The target was a tail fiber assembly protein from Pseudomonas.

Target sequence: MTYYYVVNEATKEMTGPIELPITPGIGIQVPGNVIELAEQLPPAEPGYAWVWRNGIASQLIDLRNTIVYYKDTGMASYWSELGPLPDYLTSKARPGEYYVWKNNDWELDLEAQRAAFVAQAEIERDKRLQEVVIRVAPLQYAYELGEASSDQLTVLQVWKRYALKLANIELQPDYPLSIDWPVAPAKLVVSPTV

Starting minibinder sequence: GLEVEFELDEEDFEKLFEKLKEEAEEQLEKKRGEAELGPNGVSVNYGPLRIYAEKDEEDDENELRIEIDTEKLPGQSEKELRQLAEQVVEAILQ

Co-folded model of the target and the binder:
Amino acid sequence: MTYYYVVNEATKEMTGPIELPITPGIGIQVPGNVIELAEQLPPAEPGYAWVWRNGIASQLIDLRNTIVYYKDTGMASYWSELGPLPDYLTSKARPGEYYVWKNNDWELDLEAQRAAFVAQAEIERDKRLQEVVIRVAPLQYAYELGEASSDQLTVLQVWKRYALKLANIELQPDYPLSIDWPVAPAKLVVSPTV
Amino acid sequence: GLEVEFELDEEDFEKLFEKLKEEAEEQLEKKRGEAELGPNGVSVNYGPLRIYAEKDEEDDENELRIEIDTEKLPGQSEKELRQLAEQVVEAILQ
């Protein structure tokens, strides 16, 4: 029994088996892009395709129509070629932010993660401290001029303690990965009307 | 999950639909992936992306959308995932 397979010119991928017509008086005429095998190819392993190269049928990794990832950036990209990935690509998705490609896998870069969390914490802290300056300054002047009401002194004290908690966030046990942000006094002062 | 919808002119949609149909037929024949193919619709997986293309005869509108399994791509931002979906559509239309 003879089995006929079409060989793609560009990829060398084998497709088949196919049936070829029998020409009366001549027999089977085999096209130039078809090869003959004495035995049928077994189904390719999952993720592989049969290719014909140098007179040999072999299996090549098939990542066509999938997503692959740059090792240096983790960026996802579409892949449409048959065969192994170039060295700068991997089929392994980056598990999250701050992972780097090392030792043939993604590894969490703890120093980069901590540095990024510190930078974000400092931005958020400084943003909140700007509001503190706005709220404290006139109350502090009222106090210094002997013109502050009892209520103004109470509000001033609350804002000052909030500022101190902000200044000391780096002393929290899980800083910078987890921060228990103090609640701004404007959110603490609730005066529902009668 | 993230869902991205595309508006293609009729020519590009038909070209893309035929290419998705070919890929779906191959996946179904080889029993790899979870492709579905009907007379007016096709869906097929491109890794963590599932592409849906449907013809709507009543509204004269064809629908193309890509669903992205964001849990399989946690290291990608939403902007990057939308760019990936656009890249995939452009690549298929080649």

All structures and outcomes were computed rather than measured, with each effect judged by comparing predicted interfaces.

## Mutant 1: E23K, V88A

When E23K and V88A were introduced into the binder, the predicted complex was weaker, so the starting design remained the running best. Glu23, in helix 1, had hydrogen-bonded to target Asn65, whereas Lys23 found no stable partner here. In helix 2, Ala88 still rested against target Tyr78, as valine had. Binder Pro74 also lost contact with target Pro95.

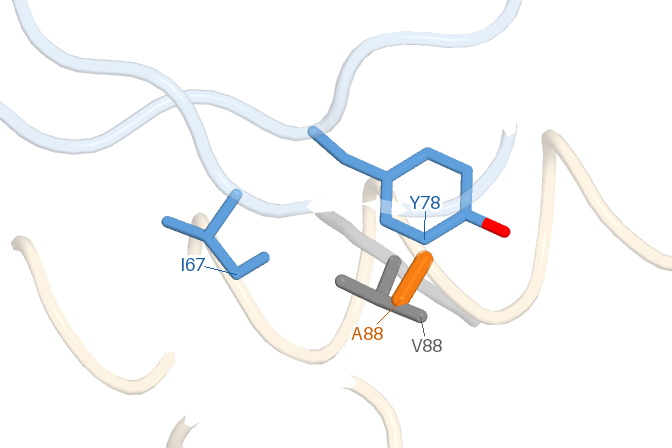
V88A near target Ile67 and Tyr78, with the old side chain gray, the new one orange and target residues blue. Here and below, any dashes link polar atoms that lie close in one sampled model; only those that persist from model to model count as bonds in the text.

## Mutant 2: E23K, Y46F, A91K

After E23K, Y46F and A91K, the binder showed a large gain in predicted affinity, and all three edits were carried forward in the new running best. This time Lys23 kept the hydrogen bond to target Asn65. Phe46, in strand 3, covered target Asn65 and Tyr78 as tyrosine had, suggesting that the hydroxyl was dispensable. Lys91, in helix 2, met target Tyr78 as alanine had, though its longer chain could offer the ring more surface. These similar contacts did not explain the size of the gain or single out an edit.

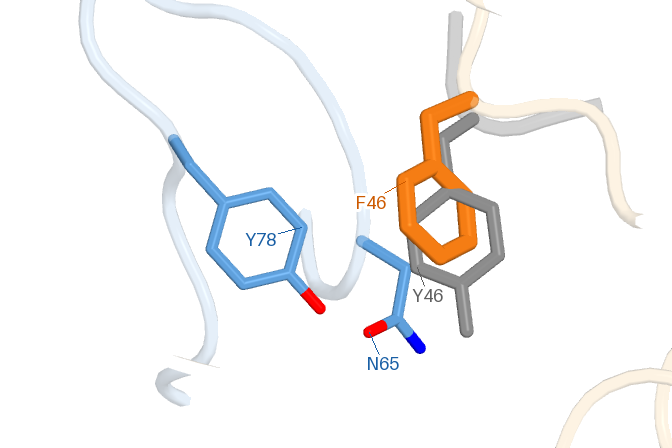
Y46F beside target Asn65 and Tyr78.

## Mutant 3: E80D, Q87R

The E80D and Q87R changes in helix 2 hurt predicted binding and were dropped. Gln87 had hydrogen-bonded to target Ser77 and the backbone of Tyr78, but Arg87 made no lasting contact. An amide can both donate and accept hydrogen bonds, which may suit this target strand better than arginine's long, donor-only side chain. Asp80 settled against target Met75, while binder Lys30 lost a salt bridge to target Glu13.

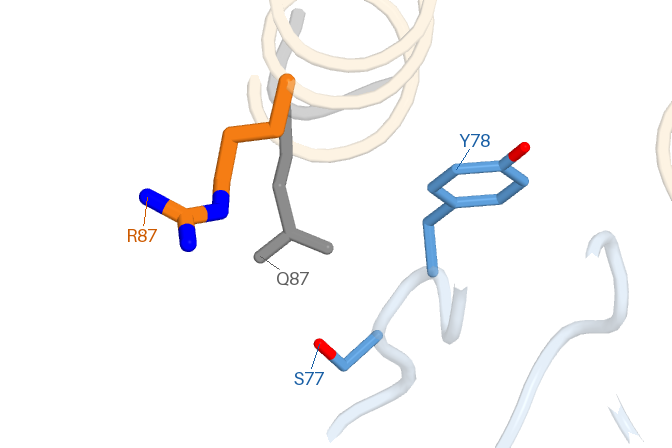
Q87R beside target Ser77 and Tyr78.

## Mutant 4: K30R, K72F, E80I

Assessed with K30R, K72F and E80I, the binder was predicted to fall far short of the running best. Lys30, in helix 1, had lain near both Glu13 and the like-charged Arg64 of the target. Loop residue Lys72 had only grazed target Ala93, as Glu80 had target Met75 and Arg94. The mutant could not be placed reliably on the target, leaving the cause unresolved.

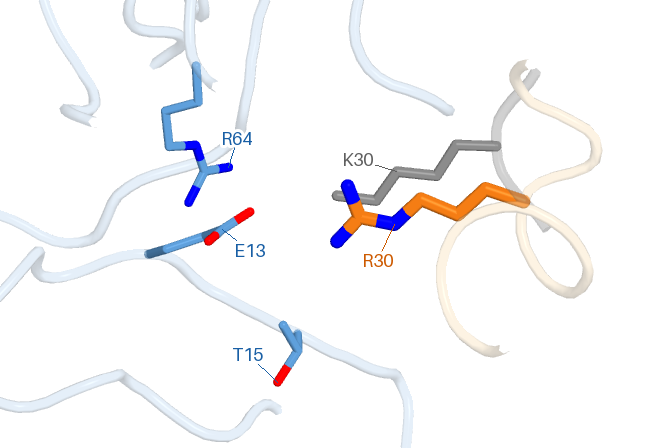
K30R with target Glu13, Thr15 and Arg64.

## Mutant 5: F17L, L73F, Q87N

With F17L, L73F and Q87N introduced, the modelled complex was about as tight as before, and the running best stood. Position 17, in helix 1, stayed out of contact. In the loop, Phe73 kept leucine's contact with target Tyr69 and also reached Ile67. The shorter Asn87 held the backbone of target Tyr78 but let go of Ser77, and binder Lys30 and Pro48 lost their contacts. Gains and losses may have cancelled.

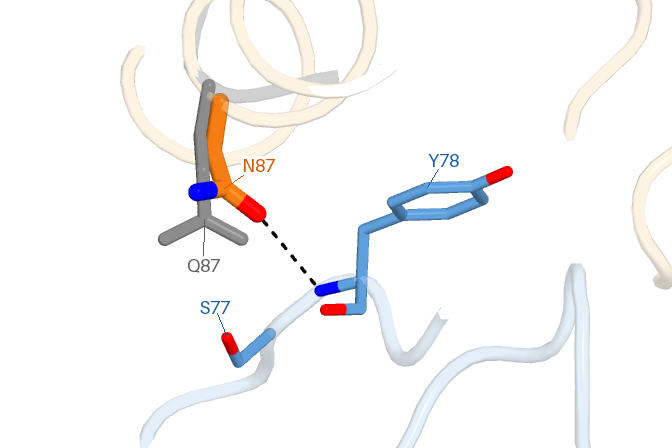
Q87N beside target Ser77 and Tyr78.

## Mutant 6: K72I, K91E

After K72I and K91E, the binder showed a large loss in computed affinity relative to the running best. Ile72 still skimmed target Ala93 and Glu91 still lay against target Tyr78, although binder Lys30 left target Glu13 and Arg64. Removing two positive charges and adding a negative one may have been unfavorable, but the contacts themselves explained little.

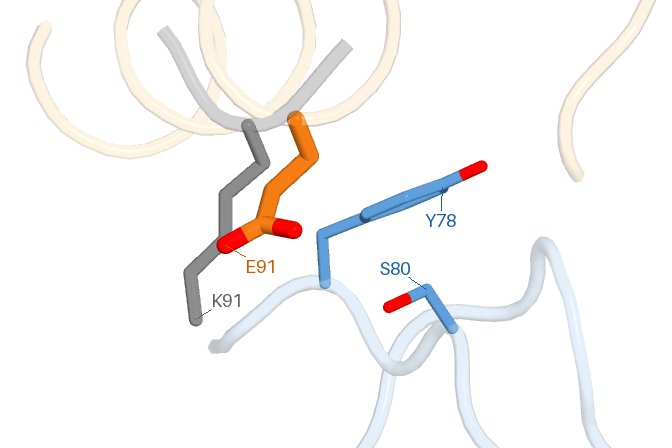
K91E near target Tyr78 and Ser80.

## Mutant 7: P48A, Q83M

The P48A and Q83M changes were roughly neutral for predicted binding and were not kept. Loop residue Pro48 had leaned on target Ile67, a contact that alanine gave up. Met83, in helix 2, only brushed target Met75, like the glutamine before it. The backbone hydrogen bond from binder Gly75 to target Arg94 also disappeared, so neither lost contact appeared essential.

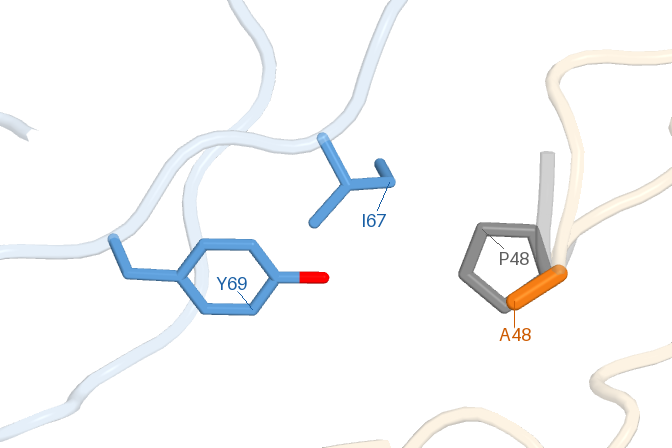
P48A near target Ile67 and Tyr69.

## Mutant 8: P74N, I92Y

The binder carrying P74N and I92Y was predicted to underperform the running best by a wide margin. Pro74 had nestled against Pro95 in a target loop, and Ile92, in helix 2, had lightly touched target Tyr78. No dependable binding arrangement emerged. Losing proline's rigidity or adding a bulky ring could each have been responsible.

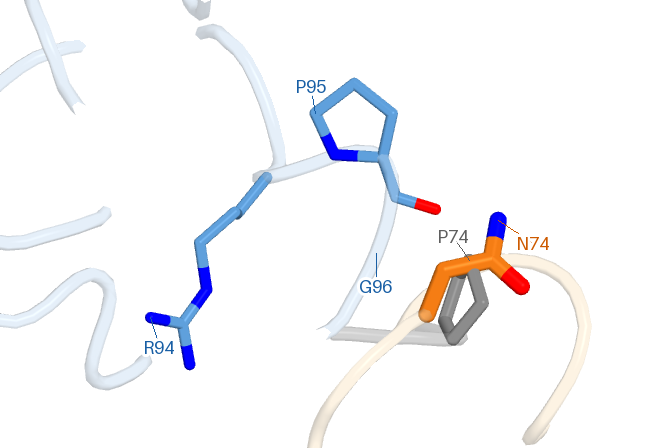
P74N, laid onto the earlier design's pose, with target Arg94, Pro95 and Gly96.

## Mutant 9: P48G, Q76F

When P48G and Q76F were introduced, predicted binding strength was little different, and the running best was retained. Gly48 gave up the contact with target Ile67. Loop residue Gln76 had hydrogen-bonded to the target backbone at Gly74 and Ala76 while touching Met75. Phe76 instead spread across target Tyr69, Met75, Ala76 and Arg94, so broader packing may have made up for the lost bonds.

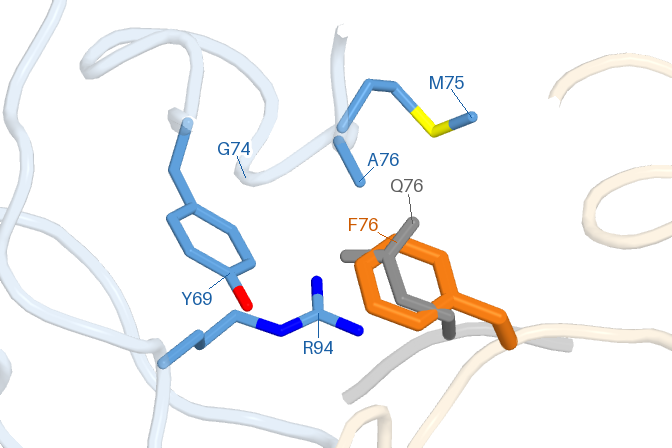
Q76F among target Tyr69, Gly74, Met75, Ala76 and Arg94.

## Mutant 10: L49E, L84F, K91L

After L49E, L84F and K91L, expected affinity dropped far below that of the running best. Leu49 in strand 4 and Leu84 in helix 2 had both covered target Ile67, with Leu84 extending to target Ala76 and Ser77. Lys91 had flanked target Tyr78. The mutant's placement was too uncertain to give new contacts, but a charge or an oversized ring could plausibly have disrupted this hydrophobic cluster.

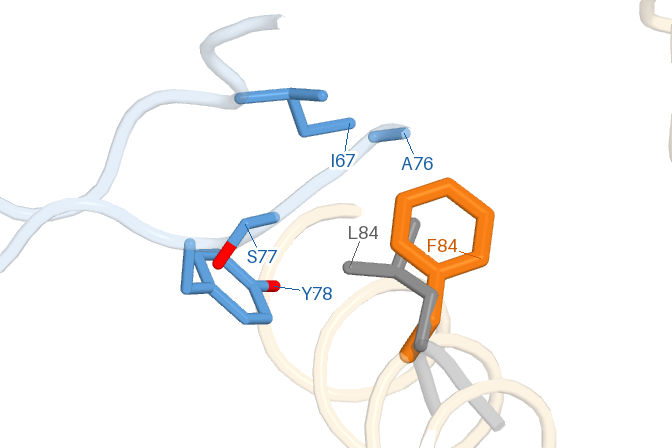
L84F with target Ile67, Ala76, Ser77 and Tyr78.

## Mutant 11: L73P, I92F

The L73P and I92F changes severely hurt modelled binding and were discarded. The binder shifted on the target: position 73 moved from target Tyr69 to Ala76, and Phe92 lost isoleucine's faint contact with target Tyr78. Binder Phe46 gained target Thr66 and Ile67, and binder Pro48 gained Ala76, but binder Lys23 and Lys30 lost their polar contacts. Proline's restricted backbone or phenylalanine's bulk may have forced the move.

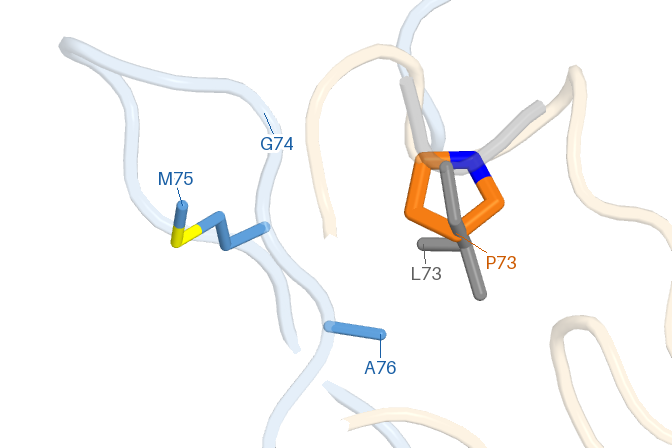
L73P near target Gly74, Met75 and Ala76, with the old binder laid onto the new pose.

## Mutant 12: D12N, Q27N, P48G

Assessed with D12N, Q27N and P48G, the binder was predicted to perform much like the running best, which stayed in place. Positions 12 and 27, in helix 1, had no persistent target contact before or after. Both Gly48 and its neighbor Leu49 came away from target Ile67, while binder Lys23 added packing against target Asn65, perhaps in compensation.

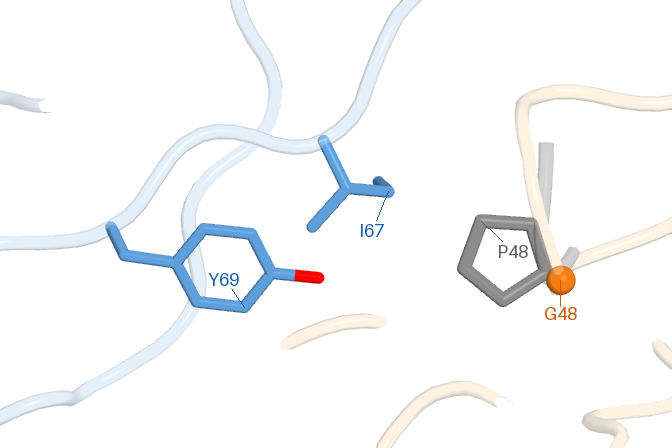
P48G near target Ile67 and Tyr69.

## Mutant 13: Q83M, V88L

When Q83M and V88L were introduced, the predicted complex was weaker than that of the running best. Met83 remained at the fringe of target Met75, Leu88 kept valine's contact with target Tyr78, and binder Lys30 lost its contacts. Because Q83M had been tolerated in mutant 7, crowding by the larger leucine was the likelier cause.

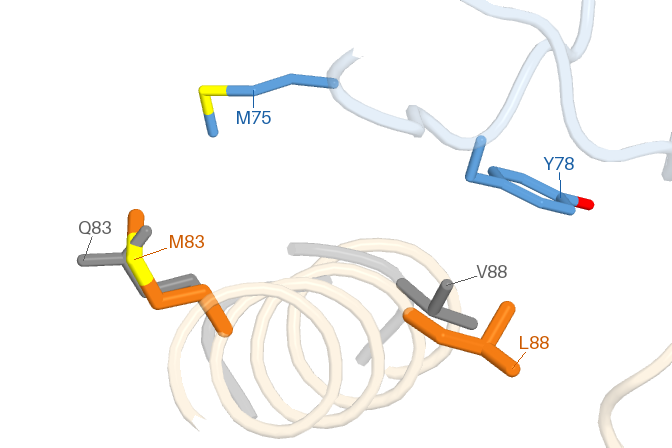
V88L and Q83M with target Met75 and Tyr78.

## Mutant 14: G75S, E80K

After G75S and E80K, the binder showed a steep loss in predicted affinity relative to the running best. Loop residue Ser75 hydrogen-bonded to target Arg94, as glycine's backbone had, and added packing against target Arg94 and Gly96. However, binder Gln76 lost its bond to the backbone of target Ala76. Lys80 still grazed target Met75 but no longer Arg94. Loop strain or repulsion from that arginine may have outweighed the added contacts.

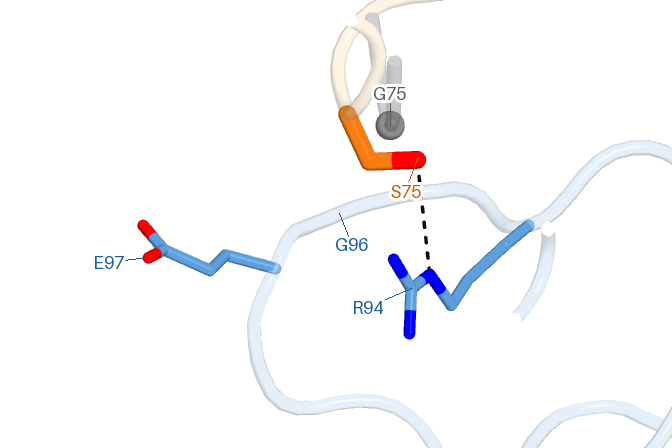
G75S beside target Arg94, Gly96 and Glu97.

## Mutant 15: P48G, V88A

The P48G and V88A changes helped predicted binding, and both were carried forward in the new running best. Gly48 again left target Ile67, while Ala88 stayed against target Tyr78. Binder Leu84 now reached that ring too, and binder Lys23 and Pro74 added packing with target Asn65 and Gly96, respectively, although binder Lys30 and Leu73 lost contacts. Smaller side chains may have allowed a closer fit. Since each edit had appeared in mutants that brought no gain, the benefit seemed to depend on context.

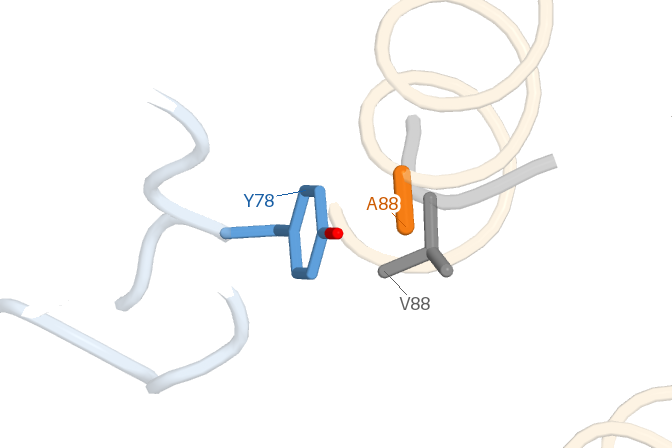
V88A beside target Tyr78.

## Mutant 16: G47M, E80D, A88G

With G47M, E80D and A88G, the binder was computed to perform far worse than the new running best. Loop residue Gly47 had skimmed target Ile67, while Glu80 and Ala88 had rested on target Met75 and Tyr78. No trustworthy complex was obtained. Removing a loop glycine can strain a turn, and adding one to a helix can loosen it, so the binder's fold may have suffered.

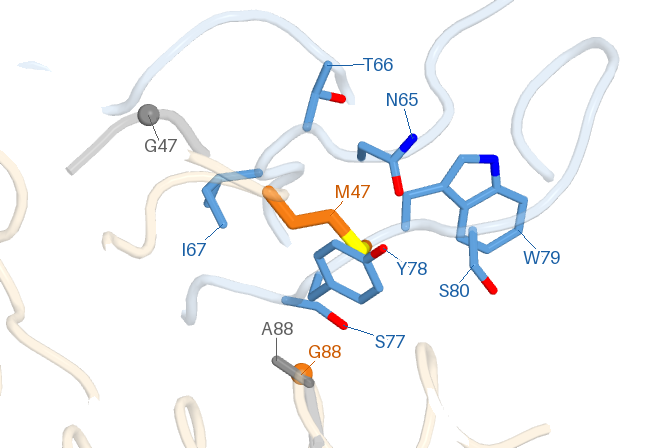
G47M and A88G, laid onto the earlier design's pose, with target Asn65 to Ile67 and Ser77 to Ser80.

## Mutant 17: P74Y, A88I

Once P74Y and A88I were introduced, the modelled complex was much weaker, and neither edit was kept. Tyr74 retained target Gly96 but traded Pro95 for Glu97, hydrogen-bonding to its backbone, while binder Gly75 lost its bond to target Arg94. Ile88 still met target Tyr78, but binder Ile92 and Leu49 came off target Tyr78 and Ile67, respectively. The larger side chains may have propped the surfaces apart.

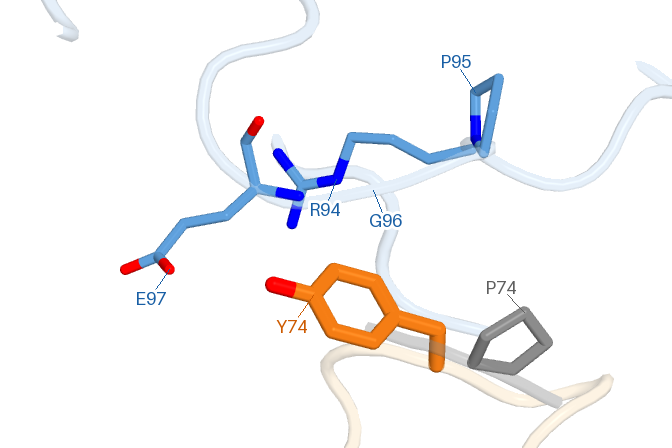
P74Y with target Arg94, Pro95, Gly96 and Glu97.

## Mutant 18: L49V, P74S, E80W

After L49V, P74S and E80W, the binder lost predicted affinity relative to the running best. Val49 preserved the contact with target Ile67, and Trp80 kept target Met75 while adding a hydrogen bond to the backbone of Ala76. Ser74, however, abandoned target Pro95 and Gly96, and binder Gly75 lost its bond to target Arg94. Release of that target loop was a plausible cause.

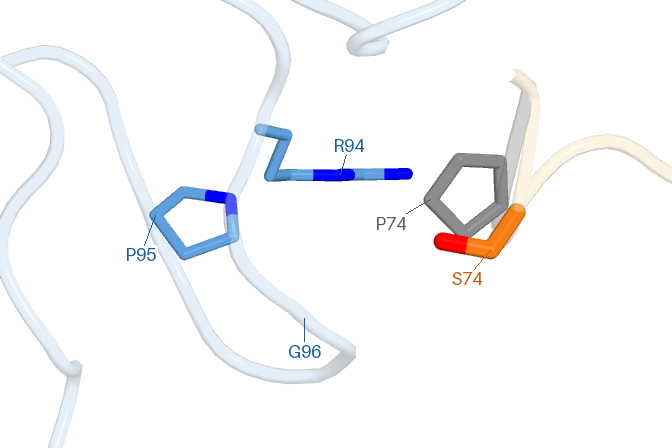
P74S near target Arg94, Pro95 and Gly96.

## The overall best

Mutant 15 was the overall best, with far better predicted binding than the start. It carried E23K, Y46F, P48G, V88A and A91K.

Final sequence: GLEVEFELDEEDFEKLFEKLKEKAEEQLEKKRGEAELGPNGVSVNFGGLRIYAEKDEEDDENELRIEIDTEKLPGQSEKELRQLAEQAVEKILQ

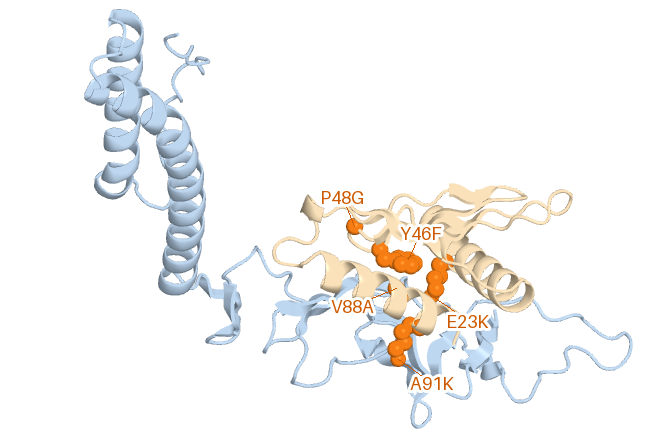
The whole final complex, with the target pale blue, the binder pale orange and side chains that differ from the start as orange spheres.

## What the predictions favored

The confidently modelled final interface centered on target Tyr78, surrounded by binder Phe46, Leu84, Gln87, Ala88, Lys91 and Ile92. The predictions favored an aromatic ring at binder position 46, lysine at 91, leucines at 49 and 84 over target Ile67, and a small alanine at 88 paired with glycine at 48. Hydrogen bonds bordered this patch, from binder Lys23 to target Asn65 and from the amides of binder Gln76 and Gln87 to the target strand spanning Gly74 to Tyr78. Phenylalanine at 76 and asparagine at 87 were tolerated. Binder Pro74 and Gly75 held the target loop from Arg94 to Gly96, and binder Glu80 lay against target Met75.

Because edits always came in groups, the cautions rest on patterns rather than isolated effects. The predictions disfavored mutants that replaced binder Pro74, Gly75, Glu80 or Lys91, put arginine at 87 or an aromatic ring at 92, or used leucine, isoleucine or glycine at 88.